Side-chain swaps in a nanobody against Micromonospora flavin reductase

The target is flavin reductase from Micromonospora: MSVPHTPLRPLWLCRSCAAPWPCAPARLRLLQEYADDRVTLLVHLGGMLHDAAGELHRLHPDDGPTPTQLFTRFLGWAMRSTHPDRVPYPKI

The starting nanobody, numbered sequentially along its chain, is: QVQLQESGGGLVQAGGSLRLSCTTSGRALKYLGNSWFRQAPGEEREFVGAIYWIDGRTDYADSVKGRFTISRDNAKNTFYLQMNSLKTEDTAVYYCAAFVPIVGGSYEILAYWGQGTQVTVSS

This is the structural model for those sequences.
Amino acid sequence: MSVPHTPLRPLWLCRSCAAPWPCAPARLRLLQEYADDRVTLLVHLGGMLHDAAGELHRLHPDDGPTPTQLFTRFLGWAMRSTHPDRVPYPKI
Amino acid sequence: QVQLQESGGGLVQAGGSLRLSCTTSGRALKYLGNSWFRQAPGEEREFVGAIYWIDGRTDYADSVKGRFTISRDNAKNTFYLQMNSLKTEDTAVYYCAAFVPIVGGSYEILAYWGQGTQVTVSS
């Protein structure tokens, strides 16, 4: 089944492109899916951030991502996208 | 630097079995896990399965659960994909990957990929 860019846990890499999830295609899809409900999107991503923090910490107890890195990765792009022409630069 | 080489691909009849091997070489690094992905012509690359080094847990795509098994031989720096009950839809180029953390100032996980090996399942 061609599943759109979903996370491979516990590594939190994209199942399609192996980039850190959420990858650029996943971010665009989420913005479109939640176009009229940004609060629900942020709550959803916050829950995923919580899960990723625990799972990545288990993989990297001493060298895992900082809270700032996780916030930027999971939430920062979704908060800045209040203007349609300002989607954070997709890496791939 | 880590290098991966797949082997064991080929032509096999539906219902048959095939074992792919992935040998790693290069500097010893802390690996987070190893995985197999596959890509058929015109399709996106899809996850097949993984083994996670911290706890030895395995994970598989729903399409291959019960038919494919990942195992590892640390003495040979090799991990395997045993494919049983093969179907024509399993036809693809199979890639092995290793996931390695970057130690130092910023957090990143790098995926190192092999060159791929063709598996063709005939009806």
């Amino acid at each position: 089944m061609s599943v759109p860019h979903t996370p491979l846990r516990p590594l939190w890499l994209c199942r399609s492109c192996a980039a850190p999830w959420p990858c650029a295609p996943a971010r665009l899809r989420l913005l479109q899916e939640y176009a009229d409900d940004r609060v629900t999107l942020l709550v959803h991503l916050g829950g995923m951030l919580h899960d990723a923090a625990g799972e990545l910490h288990r993989l990297h107890p001493d060298d895992g991502p900082t809270p700032t890195q996780l916030f930027t990765r999971f939430l920062g792009w979704a908060m800045r996208s209040t203007h349609p022409d300002r989607v954070p630069y997709p890496k791939i | 630097q880590v290098q991966l080489q797949e082997s064991g691909g080929g032509l096999v009849q539906a219902g048959g079995s095939l074992r792919l091997s992935c040998t790693t070489s290069g500097r010893a690094l802390k690996y987070l896990g190893n995985s197999w992905f596959r890509q058929a012509p015109g399709e996106e690359r899809e996850f097949v399965g993984a083994i996670y080094w911290i706890d030895g847990r395995t994970d598989y795509a729903d399409s291959v659960k019960g038919r494919f098994t990942i195992s590892r031989d640390n003495a040979k720096n090799t991990f395997y994909l045993q494919m049983n009950s093969l179907k024509t839809e399993d036809t693809a180029v199979y890639y092995c990957a290793a996931f390695v953390p970057i130690v130092g100032g910023s957090y990143e996980i790098l995926a190192y990929w092999g060159q791929g090996t063709q598996v063709t399942v005939s009806s």

All structures and binding changes here are computed predictions, not lab measurements.

The first candidate is K30R+L32A+P101L, spanning CDR1 and CDR3. The starting nanobody has no reliable placement on the target, so the old contacts are unknown. Computed binding goes up, and this becomes the current lead. A32 rests on target L11, L101 lies against target H60, and R30 grazes target H60 and D63. The nonpolar contacts plausibly help seat the loops, though no single swap can take the credit.

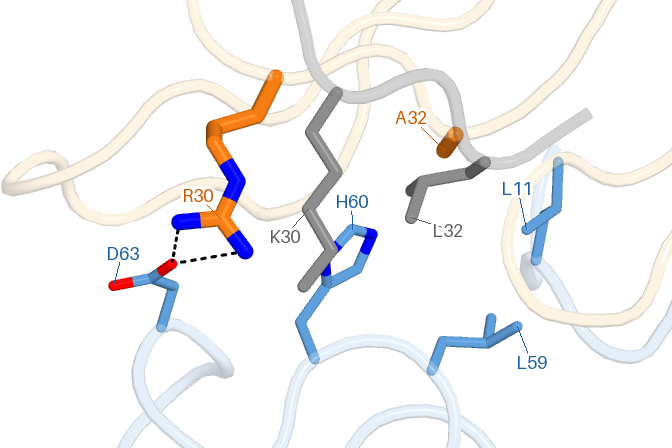
L32A and K30R, with old side chains in gray, new ones in orange, and target L11, L59, H60 and D63 in blue. Only one of the repeated predictions is pictured each time, with dashes for its possible hydrogen bonds; the text goes by what most predictions agree on, which may be fewer bonds.

G105E+I109V+L110E changes CDR3, where G105 makes a backbone hydrogen bond to target Q69, I109 sits on target L11 and L13, and L110 covers target P20. Predicted affinity decreases. No dependable complex emerges, perhaps because valine reaches the leucines less well and glutamate is a poor partner for a proline ring.

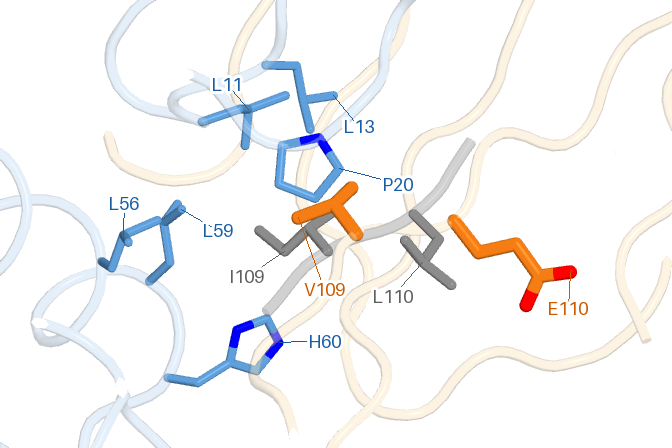
I109V and L110E with target L11, L13 and P20.

In R30K+Y52E+L110D, the outgoing residues are R30, brushing target H60 and D63, Y52 of CDR2, lying on target P10 and L11, and L110, against target P20. Computed binding goes down sharply, and the nanobody cannot be placed reliably. Burying carboxylates against nonpolar side chains would cost them their water with little in return.

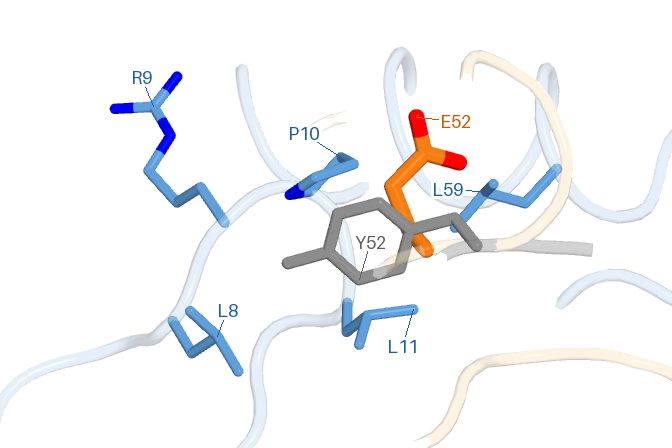
Y52E with target L8, P10 and L11.

R30K+L101E+I109R alters that same peripheral arginine, along with L101 on target H60 and I109 on target L11 and L13. The combination is expected to reduce affinity greatly. There is no trustworthy structure to inspect, but a charged arginine facing two leucines is a likely problem, as is losing the nonpolar contact at binder position 101.

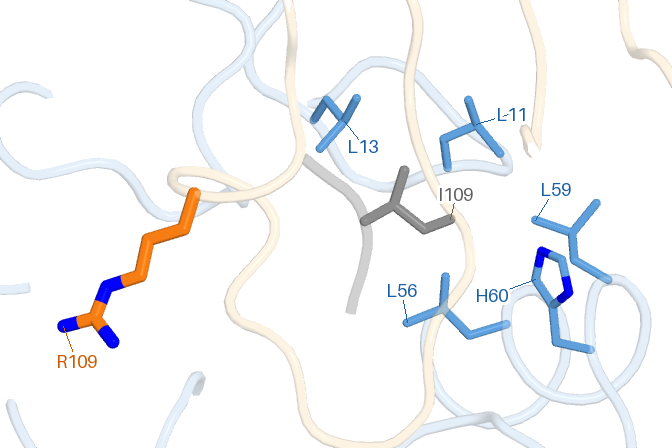
I109R, overlaid on the earlier design's pose, with target L11, L13 and H60.

Next comes D59E+L101S+I109M. D59 in CDR2 just reaches target L8, while L101 and I109 meet target H60 and the L11/L13 pair, respectively. Predicted affinity decreases, leaving the binding mode uncertain. Serine may be too small to cover the histidine, and flexible methionine may fit less snugly than branched isoleucine.

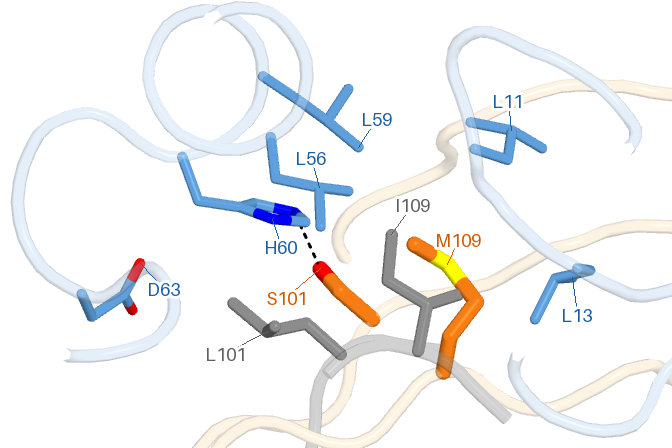
I109M and L101S with target L11, L13 and H60.

Y52F removes only the hydroxyl from the ring lying on target P10 and L11. Computed binding goes up, so the current lead now carries F52. The ring keeps both contacts and adds target L8. This swap is isolated, and the likely explanation is that a leucine and proline patch prefers a ring with no polar group to bury.

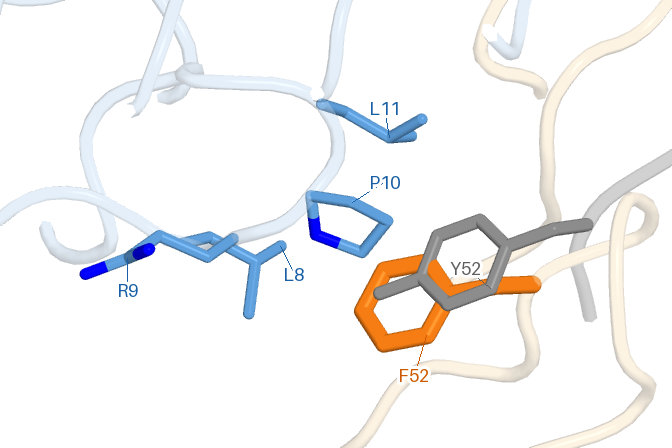
Y52F with target L8, R9, P10 and L11.

F99W+Y107S+E108W falls within CDR3. F99 nestles among target L8, L11 and L13, and E108 has no lasting partner. Y107 hydrogen-bonds to the backbone of target L56 and lies against target L56, H60, G64 and P65. These swaps are expected to reduce affinity. With no settled complex, the reasons are guesses: tryptophan may crowd the leucines, and serine gives up the tyrosine's broad surface.

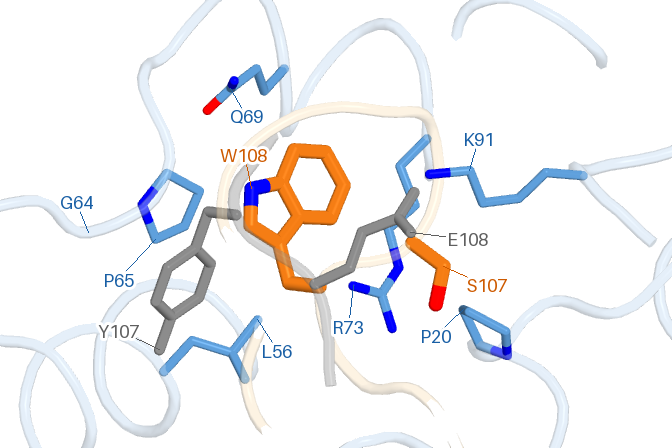
Y107S and E108W, overlaid on the earlier design's pose, with target P20, L56, G64 and P65.

D59I+Y107T+A111K replaces that tyrosine, plus D59, now in a salt bridge with target R15, and A111, which skims target A18. Predicted affinity decreases steeply, and no reliable arrangement remains. Isoleucine cannot keep the charge pair and threonine cannot span the ring's footprint, so CDR2 and CDR3 may lose their hold together.

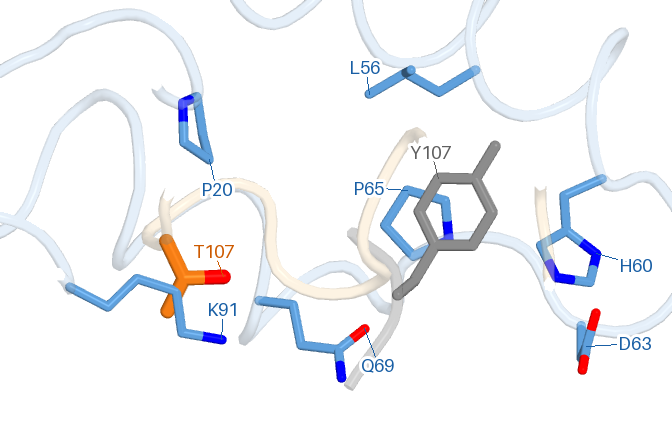
Y107T, overlaid on the earlier design's pose, with target L56, H60 and P65.

F52V+I102T+Y107M exchanges the ring on target L8, P10 and L11, the ring on target L56, H60, G64 and P65, and I102, which has no stable contact. Computed binding goes down. V52 keeps target P10 and L11 but misses L8, and M107 retains only target P65. Binder A32 and F47 also lose their leucine contacts. T102 gains a backbone hydrogen bond to target H60, and new packing appears at target R15 and P20, apparently too little to replace the rings.

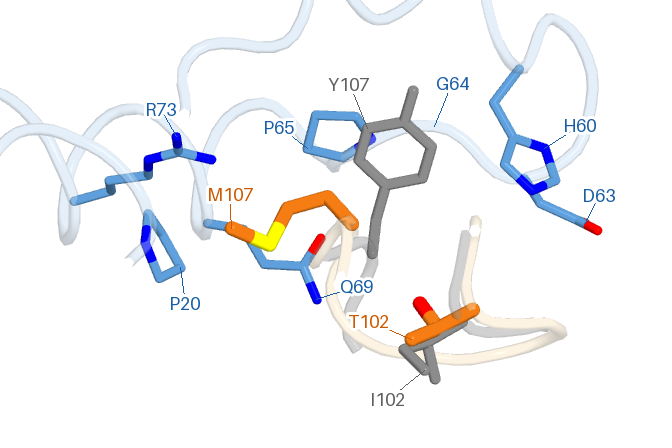
Y107M and I102T with target H60, G64 and P65.

F52G+I102M+Y107R replaces the same two packed rings and the same unengaged isoleucine. A large decrease in predicted affinity follows, with no credible placement. Glycine leaves nothing to cover the nonpolar patch, and arginine probably imitates the tyrosine poorly.

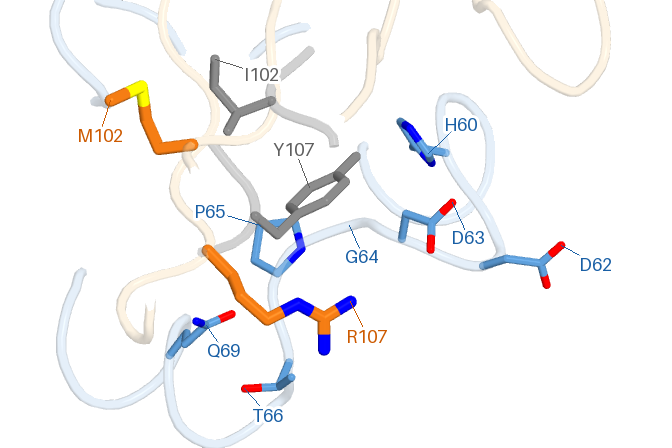
Y107R and I102M with target H60, D63, G64 and P65.

In T58K+L101H+V103T, only L101 starts with a steady partner, target H60. This set is expected to enhance affinity and becomes the current lead. H101 contacts target L59 and H60 and hydrogen-bonds to the latter, T103 grazes target D63, and K58 stays unengaged. Nearby, E108 gains a backbone hydrogen bond to target H60, while Y107 trades target H60, G64 and P65 for P20 and R73. Added hydrogen bonding may help, but the swaps' contributions cannot be separated.

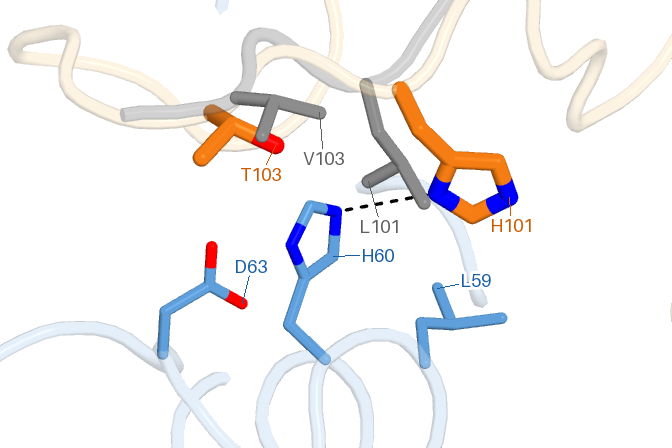
L101H and V103T with target L59, H60 and D63.

S106G removes a CDR3 side chain in light contact with target Q69. Computed binding goes down. Glycine keeps that touch and T103 settles against target D63, but binder E108 loses a salt bridge with target R73. A floppier loop may hold its neighbors less well.

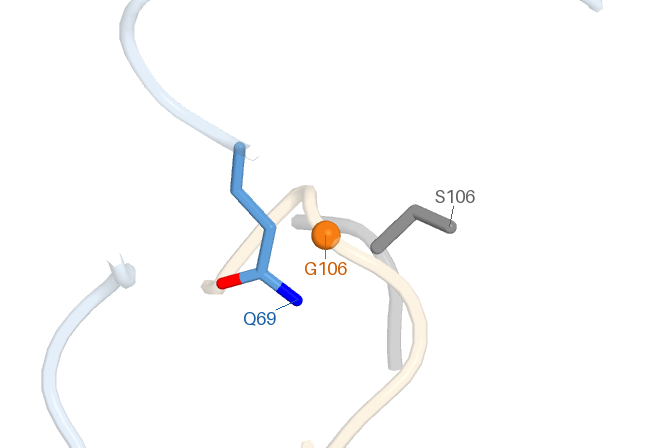
S106G with target Q69.

I102L+S106P+L110I involves glancing contacts, I102 with target H60 and S106 with target Q69, and the firmer one of L110 with target P20. Predicted affinity decreases. P106 still brushes target Q69, but L102 and I110 disengage. Binder H101 loses target L59, and Y107 moves from target P20 to H60 and G64. Altered branching and a rigid proline may reshape CDR3, outweighing a new backbone hydrogen bond between binder F47 and target R15.

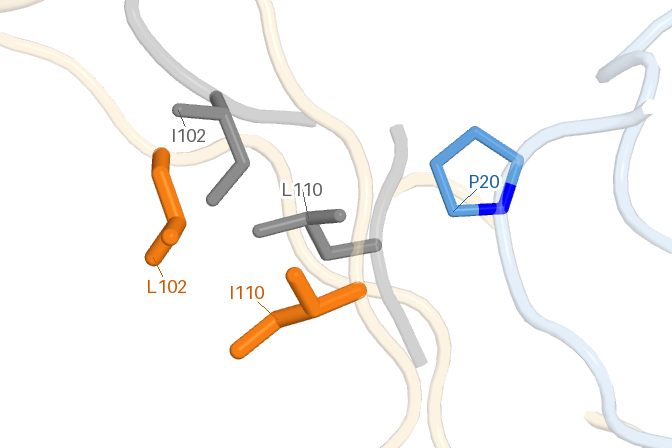
L110I and I102L with target P20.

Y31L changes a CDR1 residue with no persistent target contact. It is expected to reduce affinity. Leucine makes no steady contact either, and binder F47 gains the backbone bond to target R15, so the contacts do not explain this result.

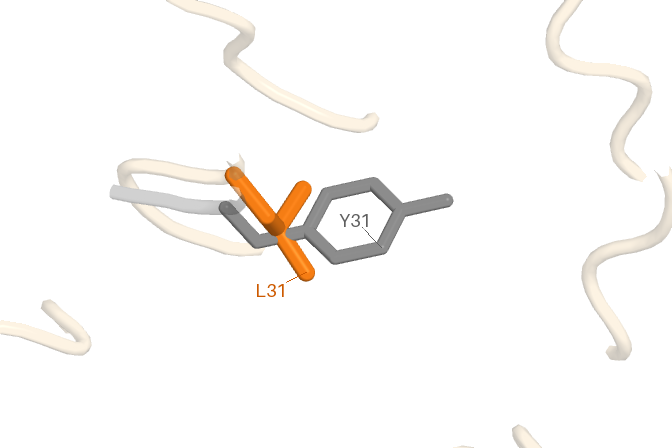
Y31L, with no target residue close enough to draw.

A28T+H101L+L110R replaces the unengaged A28 in CDR1, H101 on target L59 and H60, and L110 on target P20. Predicted affinity increases, and all three swaps enter the current lead. L101 lies on target H60 without the hydrogen bond, while T28 and R110 have no steady partners. Binder R30 gains a salt bridge with target D63, and framework F37 and F47 add packing and a backbone bond, respectively, to target R15. F37 leaves target A18, and Y107 leaves target P20 and R73. The benefit may come from the interface settling differently as a whole.

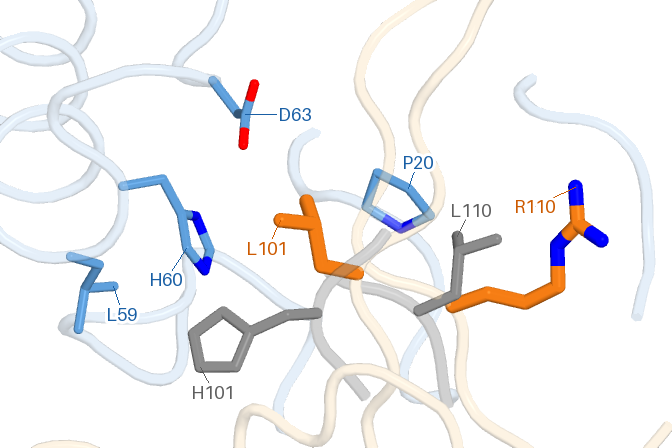
H101L and L110R with target P20, L59, H60 and D63.

F99V+L101Y+S106L changes F99 among target L8, L11 and L13, L101 on target H60, and S106 at the edge of target Q69. Computed binding goes down a long way, with no dependable complex. Valine probably underfills the leucine cluster, and tyrosine may be too bulky beside the histidine.

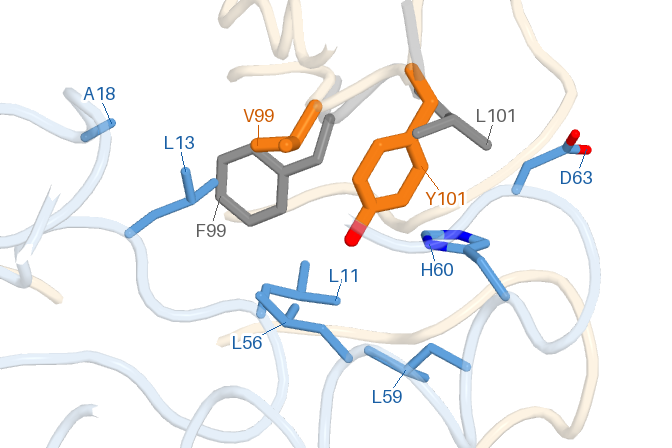
F99V and L101Y, overlaid on the earlier design's pose, with target L11, L13 and H60.

The best design overall is A28T+K30R+L32A+Y52F+T58K+P101L+V103T+L110R, with a confidently modelled interface and predicted binding far above the start: QVQLQESGGGLVQAGGSLRLSCTTSGRTLRYAGNSWFRQAPGEEREFVGAIFWIDGRKDYADSVKGRFTISRDNAKNTFYLQMNSLKTEDTAVYYCAAFVLITGGSYEIRAYWGQGTQVTVSS

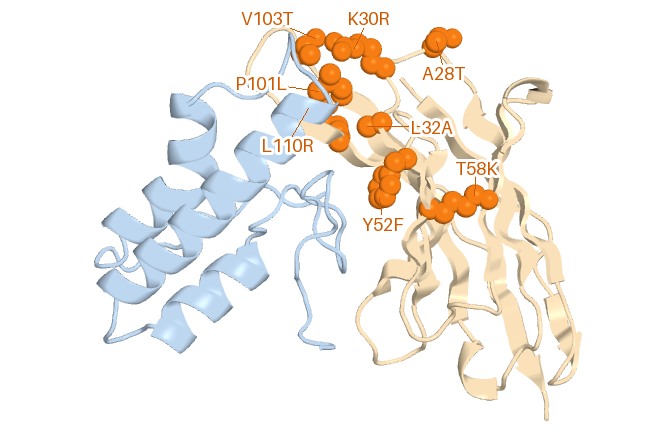
The whole final complex, with the target pale blue, the binder pale orange, and side chains that differ from the start as orange spheres.

For this target, the predictions favor nonpolar cover over its L8, P10, L11 and L13, supplied by binder A32, F52, F99 and I109. Phenylalanine over tyrosine at binder position 52 is the one improvement shown in isolation. Around target H60, they favor leucine at binder position 101, with histidine also workable, and tyrosine at 107, which in the final model hydrogen-bonds to that histidine and covers target D63, G64 and P65. Charges fit where they have partners, as binder R30 does with target D63 and binder D59 with target R15, which framework F37 and F47 also hold.

The predictions disfavor glycine at binder position 106 and leucine at 31. On the less direct evidence of combined swaps, they also argue against charges at binder positions 52, 101 and 109, acidic residues at 110, and giving up the aromatic rings at 52, 99 and 107.